Researcher: How does an antibody grip a helical surface where exposed aromatic and aliphatic side chains lie among charged and polar ones? It has to cover the greasy parts without leaving their polar neighbours short of partners. The target is the CARD domain of human caspase recruitment domain-containing protein 14.

Its sequence is: DEETLWEMMESHRHRIVRCICPSRLTPYLRQAKVLCQLDEEEVLHSPRLTNSAMRAGHLLDLLKTRGKNGAIAFLESLKFHNPDVYTLVTGLQ

The starting antibody Fv is: VH: EVQLVQSGAEVKKPGESLKISCKGSGYTFTDYFIGWVRQMPGKGLEWMGIIAFFDSIARYSPSFQGQVTISADKSITTAYLQWSSLKASDTAMYYCARDDFPTSLAFDHWGQGTLVTVSS VL: DIVMTQTPLSSPVTLGQPASISCRSSQSLQILWFGKYLYWLQQRPGQPPRLLIYETRKRASGVPDRFSGSGAGTDFTLKISRVEAEDVGVYYCMQDLVIPYTFGGGTKVEIK

This is the structural model for those sequences.
Amino acid sequence: DEETLWEMMESHRHRIVRCICPSRLTPYLRQAKVLCQLDEEEVLHSPRLTNSAMRAGHLLDLLKTRGKNGAIAFLESLKFHNPDVYTLVTGLQ
Amino acid sequence: EVQLVQSGAEVKKPGESLKISCKGSGYTFTDYFIGWVRQMPGKGLEWMGIIAFFDSIARYSPSFQGQVTISADKSITTAYLQWSSLKASDTAMYYCARDDFPTSLAFDHWGQGTLVTVSS
Amino acid sequence: DIVMTQTPLSSPVTLGQPASISCRSSQSLQILWFGKYLYWLQQRPGQPPRLLIYETRKRASGVPDRFSGSGAGTDFTLKISRVEAEDVGVYYCMQDLVIPYTFGGGTKVEIK
């Protein structure tokens, strides 16, 4: 189940990283307790992450280490912030 | 004790503005969203939209997009529903309800309702 | 938008007898194993709505065990095993799978 949920998200990775804005999502993910403040600082402010797509990719990879709760929190944040991506990832049409 | 306390009933004329409020207490308000629901006299429930306190971003039902403004002031744990120009068809009961993010326990507490009457 | 269709519109019931309310959604309310997007609300006369059932079958705090929810996919049912006078009111199903959230048209339960 956890593996299947992350496989679903990974199959749309290209679209996710192009379309999300990590700075809008990370506060929600901190509220959901799947990121801490240091995680948010790394995603948003690491000098290794030089563009939005790189920051989005790192966010996704980091959430993957948070298991099922990471996937659920991310999906719910997309519902509010990126409804078109949410629809695509969940297979809703 | 979790409470959502709404502002009192309003009697208005068409074309007037109005801002009604929903104040939350007894819980960690930044963990929740506030949704607004309309109930026209003798009718069912209609979801109007929802707002997150921590970034004040609102999402609207298409039926209400551009018709109302949902806003929040997290310093006083209060959400607002606002009309710039009321119509007679806005006569209804308006409820606020909280929505728990990211759990699946939506609308577990409701305000008492604010009756808005718009007539000439 | 997901359309939620409730039947019946009105359910007059003799005290102590069961009531059954149906809700059908215009599309599945499940993502993989997530069937967590269907709710039932109760609105007693003159009162705000109250959450009865979340995640299709889970009773909210303080809800008596005579209320039960069931269903999957697009078809959902709320049952009251023995209707009491306090159960009079209008019952709504609701989905929060996609924005906008939508409600069923309501089912009025009344004592005949």
């Amino acid at each position: 189940d956890e593996e299947t949920l992350w496989e679903m998200m990974e199959s749309h990775r290209h679209r996710i990283v192009r379309c999300i804005c990590p700075s809008r999502l990370t506060p929600y993910l901190r509220q959901a307790k799947v990121l801490c403040q240091l995680d948010e600082e790394e995603v948003l402010h690491s000098p290794r992450l030089t563009n939005s797509a790189m920051r989005a990719g790192h966010l996704l990879d980091l959430l993957k280490t948070r298991g099922k709760n990471g996937a659920i929190a991310f999906l719910e944040s997309l519902k509010f912030h990126n409804p078109d991506v949410y629809t695509l990832v969940t297979g809703l049409q | 004790e979790v409470q959502l306390v709404q502002s009192g009933a309003e009697v208005k004329k068409p074309g007037e503005s109005l801002k009604i409020s929903c104040k939350g207490s007894g819980y960690t308000f930044t963990d929740y969203f506030i949704g607004w629901v309309r109930q026209m006299p003798g009718k069912g429930l209609e979801w109007m939209g929802i707002i997150a306190f921590f970034d004040s971003i609102a999402r609207y039902s298409p039926s209400f997009q551009g018709q109302v403004t949902i806003s929040a002031d997290k310093s006083i744990t209060t959400a607002y529903l606002q009309w710039s120009s009321l119509k007679a068809s806005d006569t209804a009961m308006y409820y606020c309800a909280r929505d728990d993010f990211p759990t699946s326990l939506a609308f577990d507490h409701w305000g008492q309702g604010t009756l808005v009457t718009v007539s000439s | 938008d997901i359309v939620m269709t409730q039947t019946p519109l009105s359910s007059p019931v003799t005290l102590g007898q069961p009531a059954s309310i149906s809700c059908r959604s215009s599309q599945s309310l499940q993502i993989l194993w997530f069937g967590k997007y269907l709710y039932w609300l109760q609105q007693r006369p003159g009162q705000p709505p109250r959450l009865l059932i979340y995640e299709t079958r889970k009773r909210a705090s303080g809800v008596p065990d005579r209320f039960s929810g069931s269903g999957a996919g697009t078809d959902f049912t709320l049952k009251i095993s023995r209707v009491e006078a306090e159960d009079v009111g209008v019952y709504y199903c609701m989905q929060d799978l996609v924005i906008p959230y939508t409600f069923g048209g309501g089912t009025k339960v009344e004592i005949k």

Modeller: Every structure and binding outcome here comes from computational prediction, with nothing measured at the bench. Numbering is sequential along each chain and follows no antibody scheme. Antibody residues are marked heavy or light, and unmarked ones belong to the target. Each trial starts from, and is compared with, the best design so far, the incumbent.

Researcher: In CDR-H3, heavy F101 rests against Y28, E76 and S77. What does heavy F101P do?

Modeller: Computed binding goes down. Proline touches E76 and F80 but not Y28, and heavy A52 and heavy D55 also lose that tyrosine, although heavy P102 reaches it. A poorer hold on Y28 may be the cost.

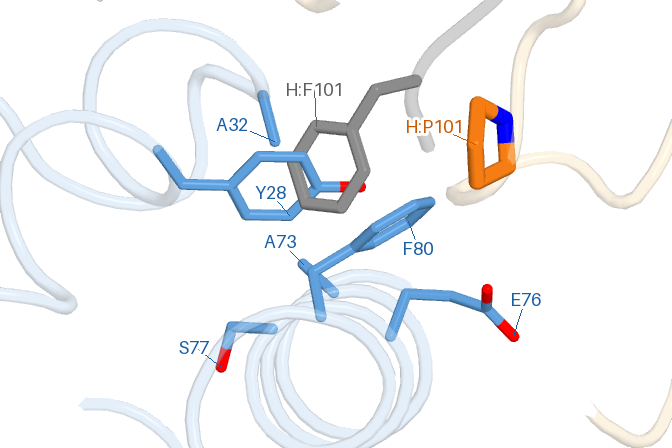
Heavy F101P near Y28, E76 and F80, with the old side chain gray, the new one orange and target residues blue. Each close-up shows one of several predicted models, with close polar atoms joined by dashes; only those that persist from model to model count as bonds in the text.

Researcher: Heavy F54 lies against P27 and Y28, heavy D55 hydrogen-bonds to Y28, and light W33 covers D1, T4, L5 and K68. What about heavy F54S, heavy D55M and light W33Y together?

Modeller: Predicted affinity rises, and all three changes enter the incumbent. In CDR-H2, the serine hydrogen-bonds to Q31 and the methionine meets P27, while the tyrosine in CDR-L1 finds no lasting partner. The heavy loop may now match its mixed surface better, but no single change can take the credit.

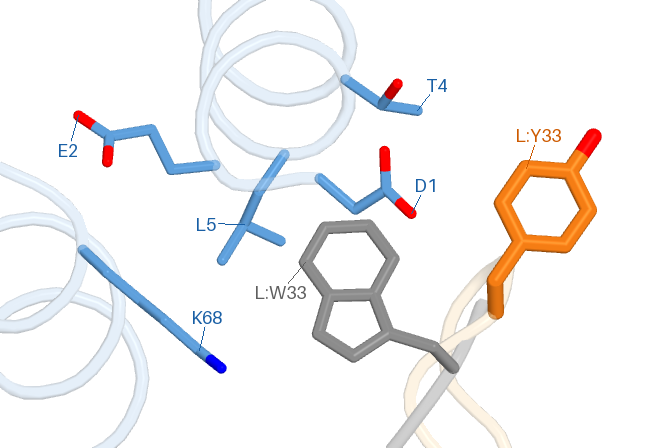
Light W33Y with D1, T4, L5 and K68.

Researcher: Heavy R59 in CDR-H2 leans on F80 and hydrogen-bonds to its backbone. How does heavy R59L fare?

Modeller: The modelled interaction gets much weaker. Leucine still touches F80, but its side chain cannot donate a hydrogen bond. Heavy I50 also loses F80, and heavy A52 loses Y28. The arginine's bond probably helps seat the whole loop.

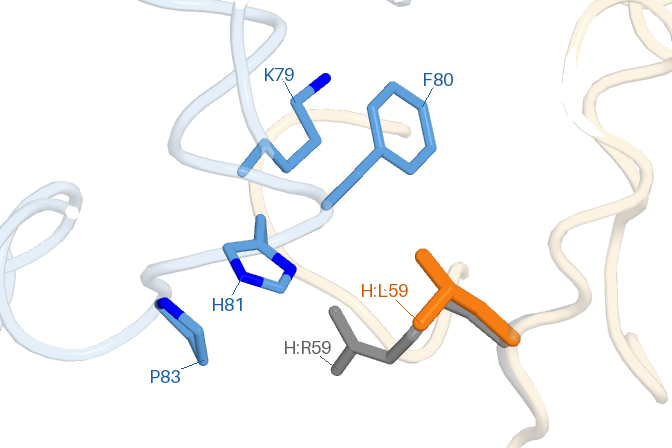
Heavy R59L beside K79, F80 and H81.

Researcher: Heavy S54 now bonds to Q31. What happens with heavy S54L?

Modeller: It is predicted to be tolerated, with no clear gain, so serine stays. Leucine lies against P27 and Q31, and that packing may roughly repay the lost hydrogen bond.

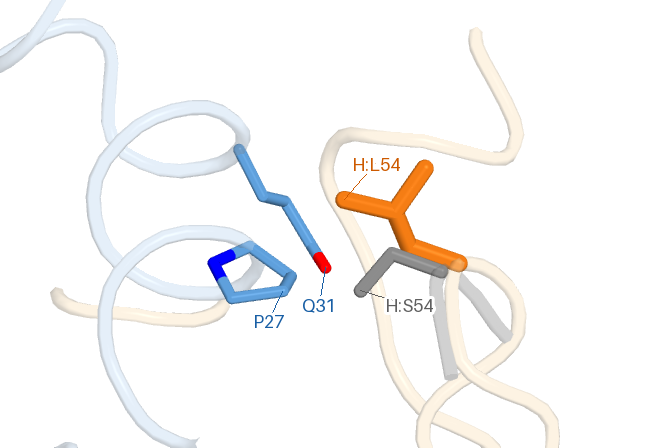
Heavy S54L next to P27 and Q31.

Researcher: In CDR-L3, light L97 contacts L92 while its backbone hydrogen-bonds to Y86. And light L97D?

Modeller: Predicted affinity falls sharply. No reliable bound arrangement emerges, so there are no new contacts to describe. A plausible reason is that a carboxylate is costly to strip of water, and the hydrocarbon of L92 offers nothing in return.

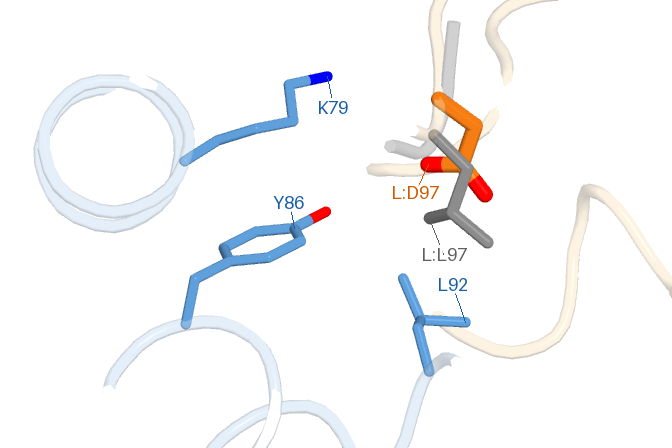
Light L97D with K79, Y86 and L92.

Researcher: Take heavy P102H, light L32V and light F34H together. The proline touches A32, A73 and E76, the leucine T4 and M8, and the phenylalanine L5 and K68.

Modeller: That set is predicted to impair binding. Heavy H102 sits against Y28, Q31 and A32, leaving A73 and E76. Light V32 keeps T4 but misses M8, and light H34 retains its neighbours. A salt bridge from heavy D31 to K33 also disappears. Thinner nonpolar coverage may contribute, though the blame cannot be divided.

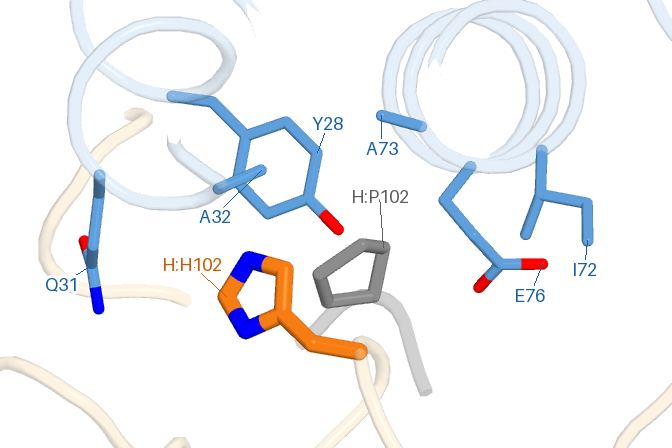
Heavy P102H among Y28, Q31, A32, A73 and E76.

Researcher: Light I31 in CDR-L1 sits against M8 and T90. What does its isomer do, in light I31L?

Modeller: Computed binding goes down. Leucine keeps T90 but loses M8, and the heavy chain gives up polar links to Q31 and K33. The two side chains are equal in size and similarly greasy, so the position of the branch seems to matter.

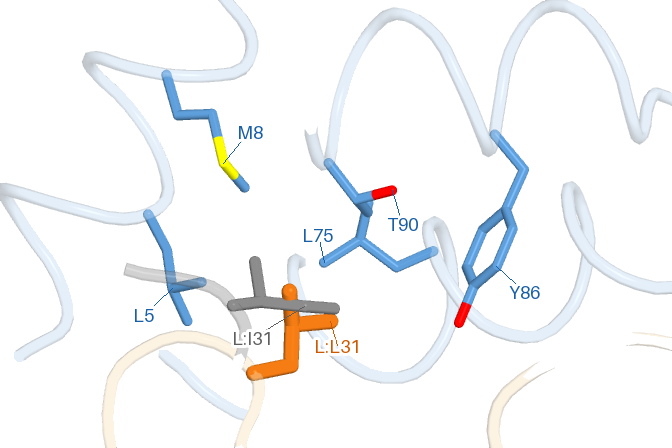
Light I31L near M8, Y86 and T90.

Researcher: Light D96 in CDR-L3 hydrogen-bonds to K79 through its own backbone. What follows from light D96W?

Modeller: The change is predicted to be damaging. Tryptophan preserves that bond and adds contact with E76, but heavy F33 loses F80, heavy A52 loses Y28 and light F34 loses K68. Accommodating the large ring may shift the antibody at the expense of packing elsewhere.

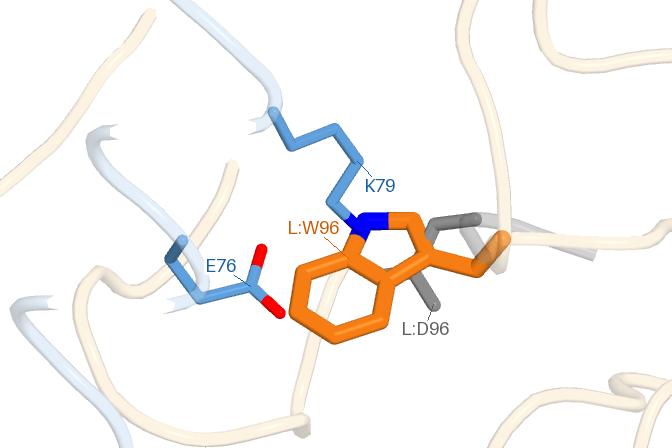
Light D96W beside E76 and K79.

Researcher: Back at light L97, with its L92 contact and backbone bond to Y86, what about light L97I?

Modeller: The modelled interaction gets stronger, and isoleucine joins the incumbent. It has the same partners as leucine, so the contacts do not explain the gain. Perhaps branching nearer the backbone steadies the loop while keeping the nonpolar character that aspartate lacks.

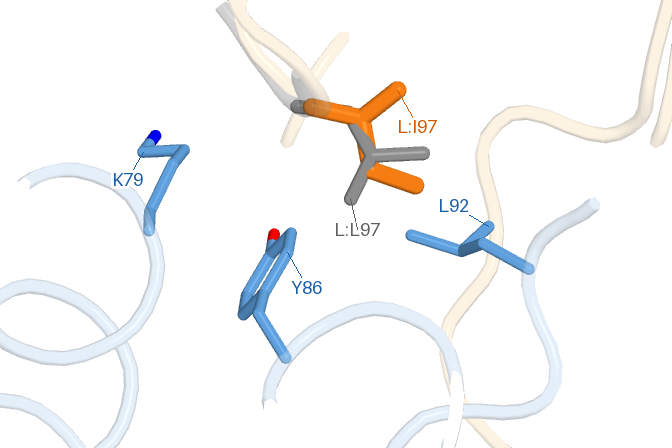
Light L97I with K79, Y86 and L92.

Researcher: In this incumbent, heavy S54 nestles against Q31, bonding through both side chain and backbone. What does restoring the original residue, heavy S54F, do?

Modeller: Predicted affinity is about unchanged, and serine remains. The ring covers P27 and Q31 in place of the hydrogen bonds. As with leucine, packing and polar bonding appear interchangeable here, which suggests serine alone does not account for the earlier combined gain.

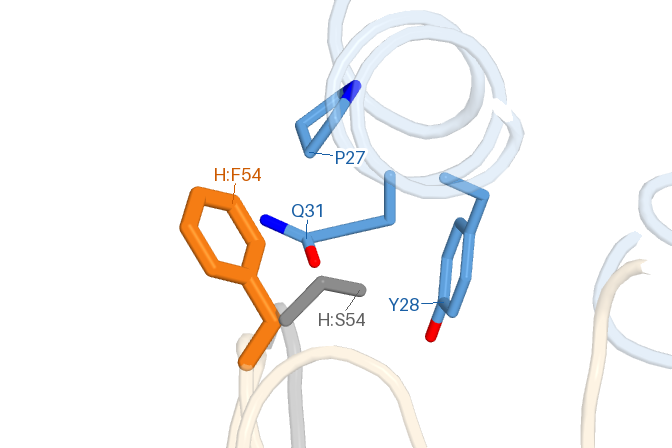
Heavy S54F near P27, Y28 and Q31.

Researcher: Heavy D31 in CDR-H1 forms the salt bridge with K33. How does heavy D31H come out?

Modeller: Computed binding holds about level, so the change is not kept. Histidine rests on Q31 and bonds to it through the backbone, while heavy M55 moves from P27 to F80 and H81. Either the salt bridge is worth little, as is common near solvent, or the new contacts offset its loss.

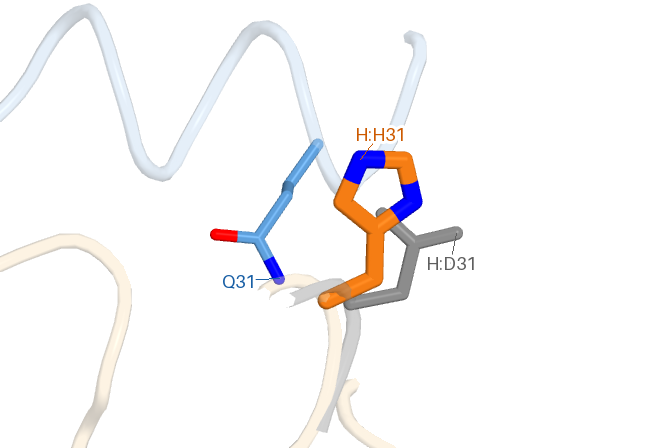
Heavy D31H beside Q31, with the old binder laid onto the new pose.

Researcher: Suppose heavy S54F, heavy F101P and heavy T103P come together. The serine bonds to Q31, the phenylalanine touches Y28, A32 and E76, and the threonine has no consistent partner.

Modeller: The modelled interaction gets weaker. Heavy F54 spreads over P27, R30 and Q31, and heavy P103 reaches I72, but heavy P101 only grazes Y28. Since heavy S54F alone is neutral and heavy F101P is unfavorable in the starting design, that proline is the likeliest cause, though heavy T103P is never tested alone.

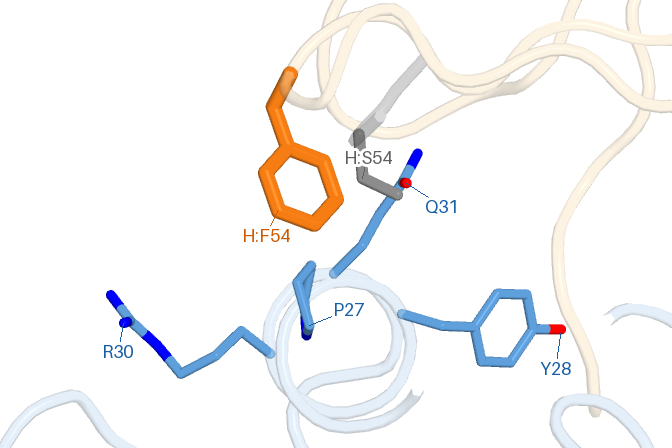
Heavy S54F with P27, Y28, R30 and Q31.

Researcher: Heavy I57 in CDR-H2 just brushes Y28 and H81. What is the result of heavy I57W?

Modeller: Predicted affinity falls. Tryptophan contacts Y28, F80 and H81 and hydrogen-bonds to the histidine. However, heavy F33 loses F80, heavy A52 loses Y28 and heavy P102 loses A32. The ring seems to compete for surface that its neighbours already use well.

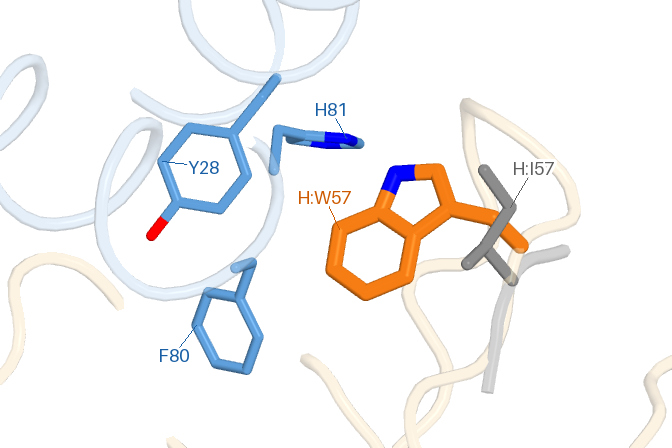
Heavy I57W among Y28, F80 and H81.

Researcher: Another trial combines heavy S54Q, heavy I57W and light Y101N. Beforehand, the serine bonds to Q31, the isoleucine skims Y28 and H81, and the CDR-L3 tyrosine lies at the fringe of K79 and F80. What happens?

Modeller: Computed binding goes down steeply. Glutamine touches Q31 without hydrogen bonding, tryptophan engages F80 and H81, and asparagine makes no stable contact. Heavy F33 comes away from Y28 and Q31. The tryptophan probably contributes, and removing the tyrosine ring may take support from the interface, but their shares are unresolved.

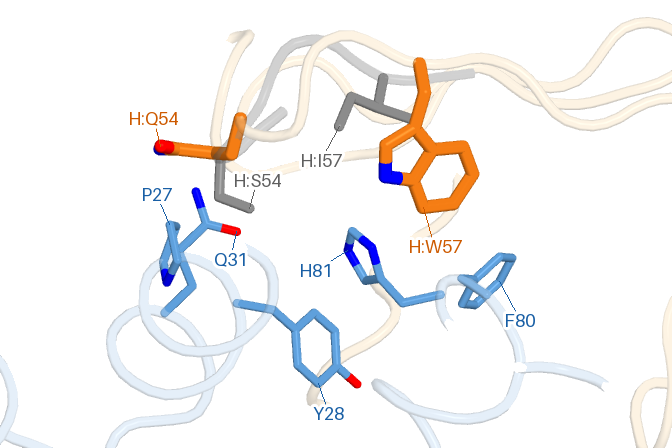
Heavy S54Q and heavy I57W near Y28, Q31, F80 and H81.

Researcher: Heavy F33 itself, in CDR-H1, spans Y28, Q31 and F80. What about heavy F33M?

Modeller: It is predicted to impair binding. Methionine holds only F80, and the side-chain bond of heavy S54 switches from Q31 to Y28. A flat, rigid ring likely bridges the target's two aromatics better than a flexible chain does.

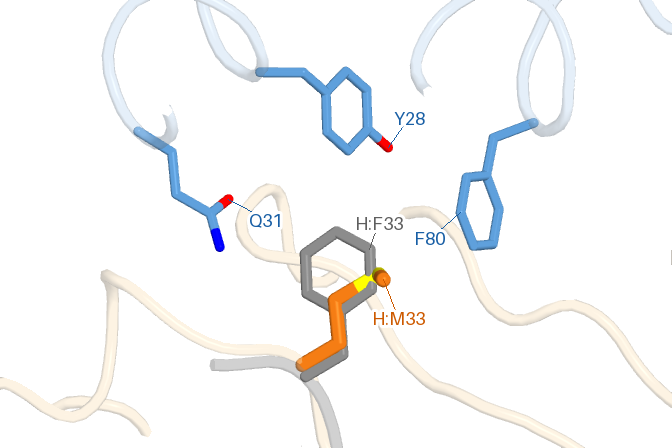
Heavy F33M with Y28, Q31 and F80.

Researcher: Heavy P102 fits against A32, A73 and E76. How does heavy P102I compare?

Modeller: The modelled interaction probably gets weaker, though this result is less certain, and proline stays. Isoleucine retains only A32, and neighbouring heavy F101 loses Y28. Proline's compact ring may hold CDR-H3 in a shape that suits these helices.

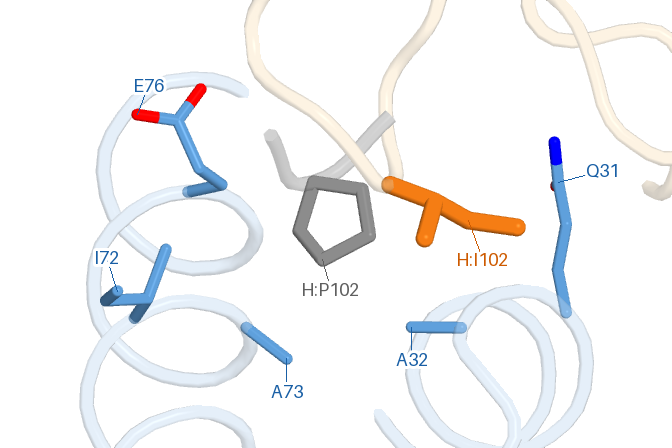
Heavy P102I beside A32, A73 and E76.

Researcher: Consider heavy M55I, heavy P102Q and light Q27N. The methionine lies on P27 and Y28, the proline has those same partners, and the CDR-L1 glutamine is only just within reach of L92 and Q93.

Modeller: Together they are predicted to be damaging. Heavy I55 keeps only P27. Heavy Q102 bonds to the backbone of A32 but leaves A73 and E76, and light N27 bonds to the backbone of Q93. The new hydrogen bonds apparently fail to repay the lost packing, although no one change is isolated.

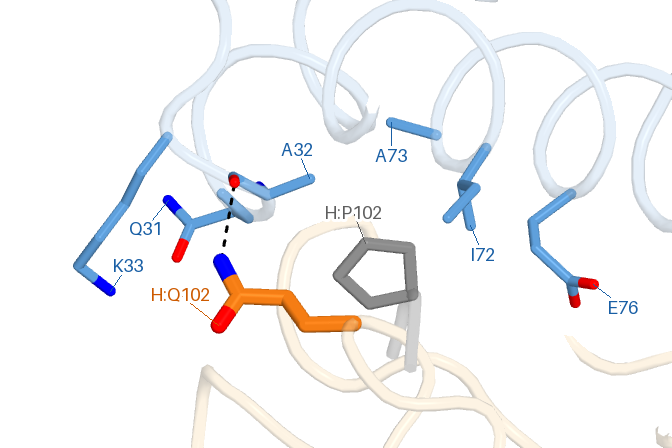
Heavy P102Q near A32, K33, A73 and E76.

Researcher: Heavy F101 currently contacts Y28, A32 and E76. What does heavy F101N give?

Modeller: Computed binding goes up, and this becomes the incumbent. Asparagine stays against Y28 and E76 and hydrogen-bonds to both. Heavy M55 gains S77 and F80, while the salt bridge to K33 is lost. A small amide plausibly suits the tyrosine hydroxyl and glutamate carboxylate, which neither a phenylalanine nor a proline side chain can satisfy.

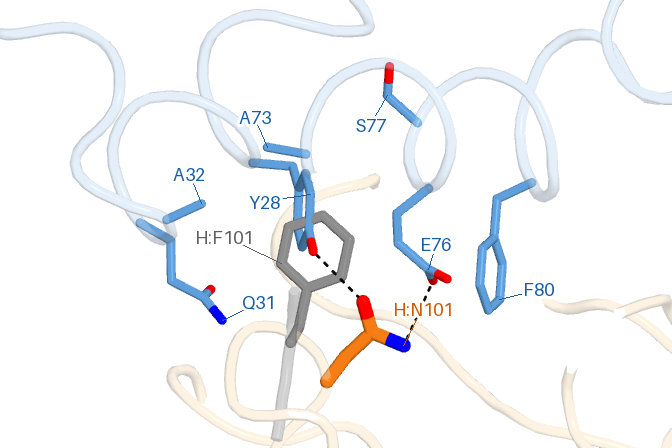
Heavy F101N among Y28, E76, S77 and F80.

Researcher: Which design is best overall?

Modeller: The one carrying heavy F54S, heavy D55M, heavy F101N, light W33Y and light L97I. Its predicted binding is far better than that of the start, and its interface is modelled with confidence.

Its sequence is: VH: EVQLVQSGAEVKKPGESLKISCKGSGYTFTDYFIGWVRQMPGKGLEWMGIIAFSMSIARYSPSFQGQVTISADKSITTAYLQWSSLKASDTAMYYCARDDNPTSLAFDHWGQGTLVTVSS VL: DIVMTQTPLSSPVTLGQPASISCRSSQSLQILYFGKYLYWLQQRPGQPPRLLIYETRKRASGVPDRFSGSGAGTDFTLKISRVEAEDVGVYYCMQDIVIPYTFGGGTKVEIK

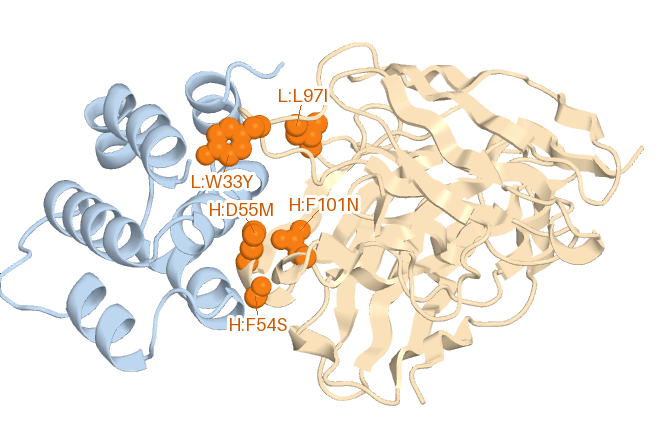
The whole final complex, with the target pale blue, the binder pale orange and side chains that differ from the start as orange spheres.

Researcher: So what does this target want from a binder?

Modeller: The predictions favor close packing around Y28 and F80, with hydrogen bonds where polar groups border them. That means an aromatic ring at heavy 33, arginine at heavy 59 to reach the F80 backbone, and a small amide at heavy 101 linking Y28 and E76. Heavy M55 adds packing across this patch, and proline appears preferable at heavy 102.

On the other chain, they favor nonpolar side chains of a particular shape: isoleucine at light 31 against M8 and T90, and isoleucine at light 97 against L92, with the CDR-L3 backbone bonding to K79 and Y86. There is more freedom at heavy 54, which accepts serine, leucine or phenylalanine, and at heavy 31, which accepts aspartate or histidine.

They disfavor a negative charge at light 97, leucine at heavy 59, proline at heavy 101, and tryptophan at heavy 57 or light 96, where added contacts come at the expense of existing packing on Y28 and F80.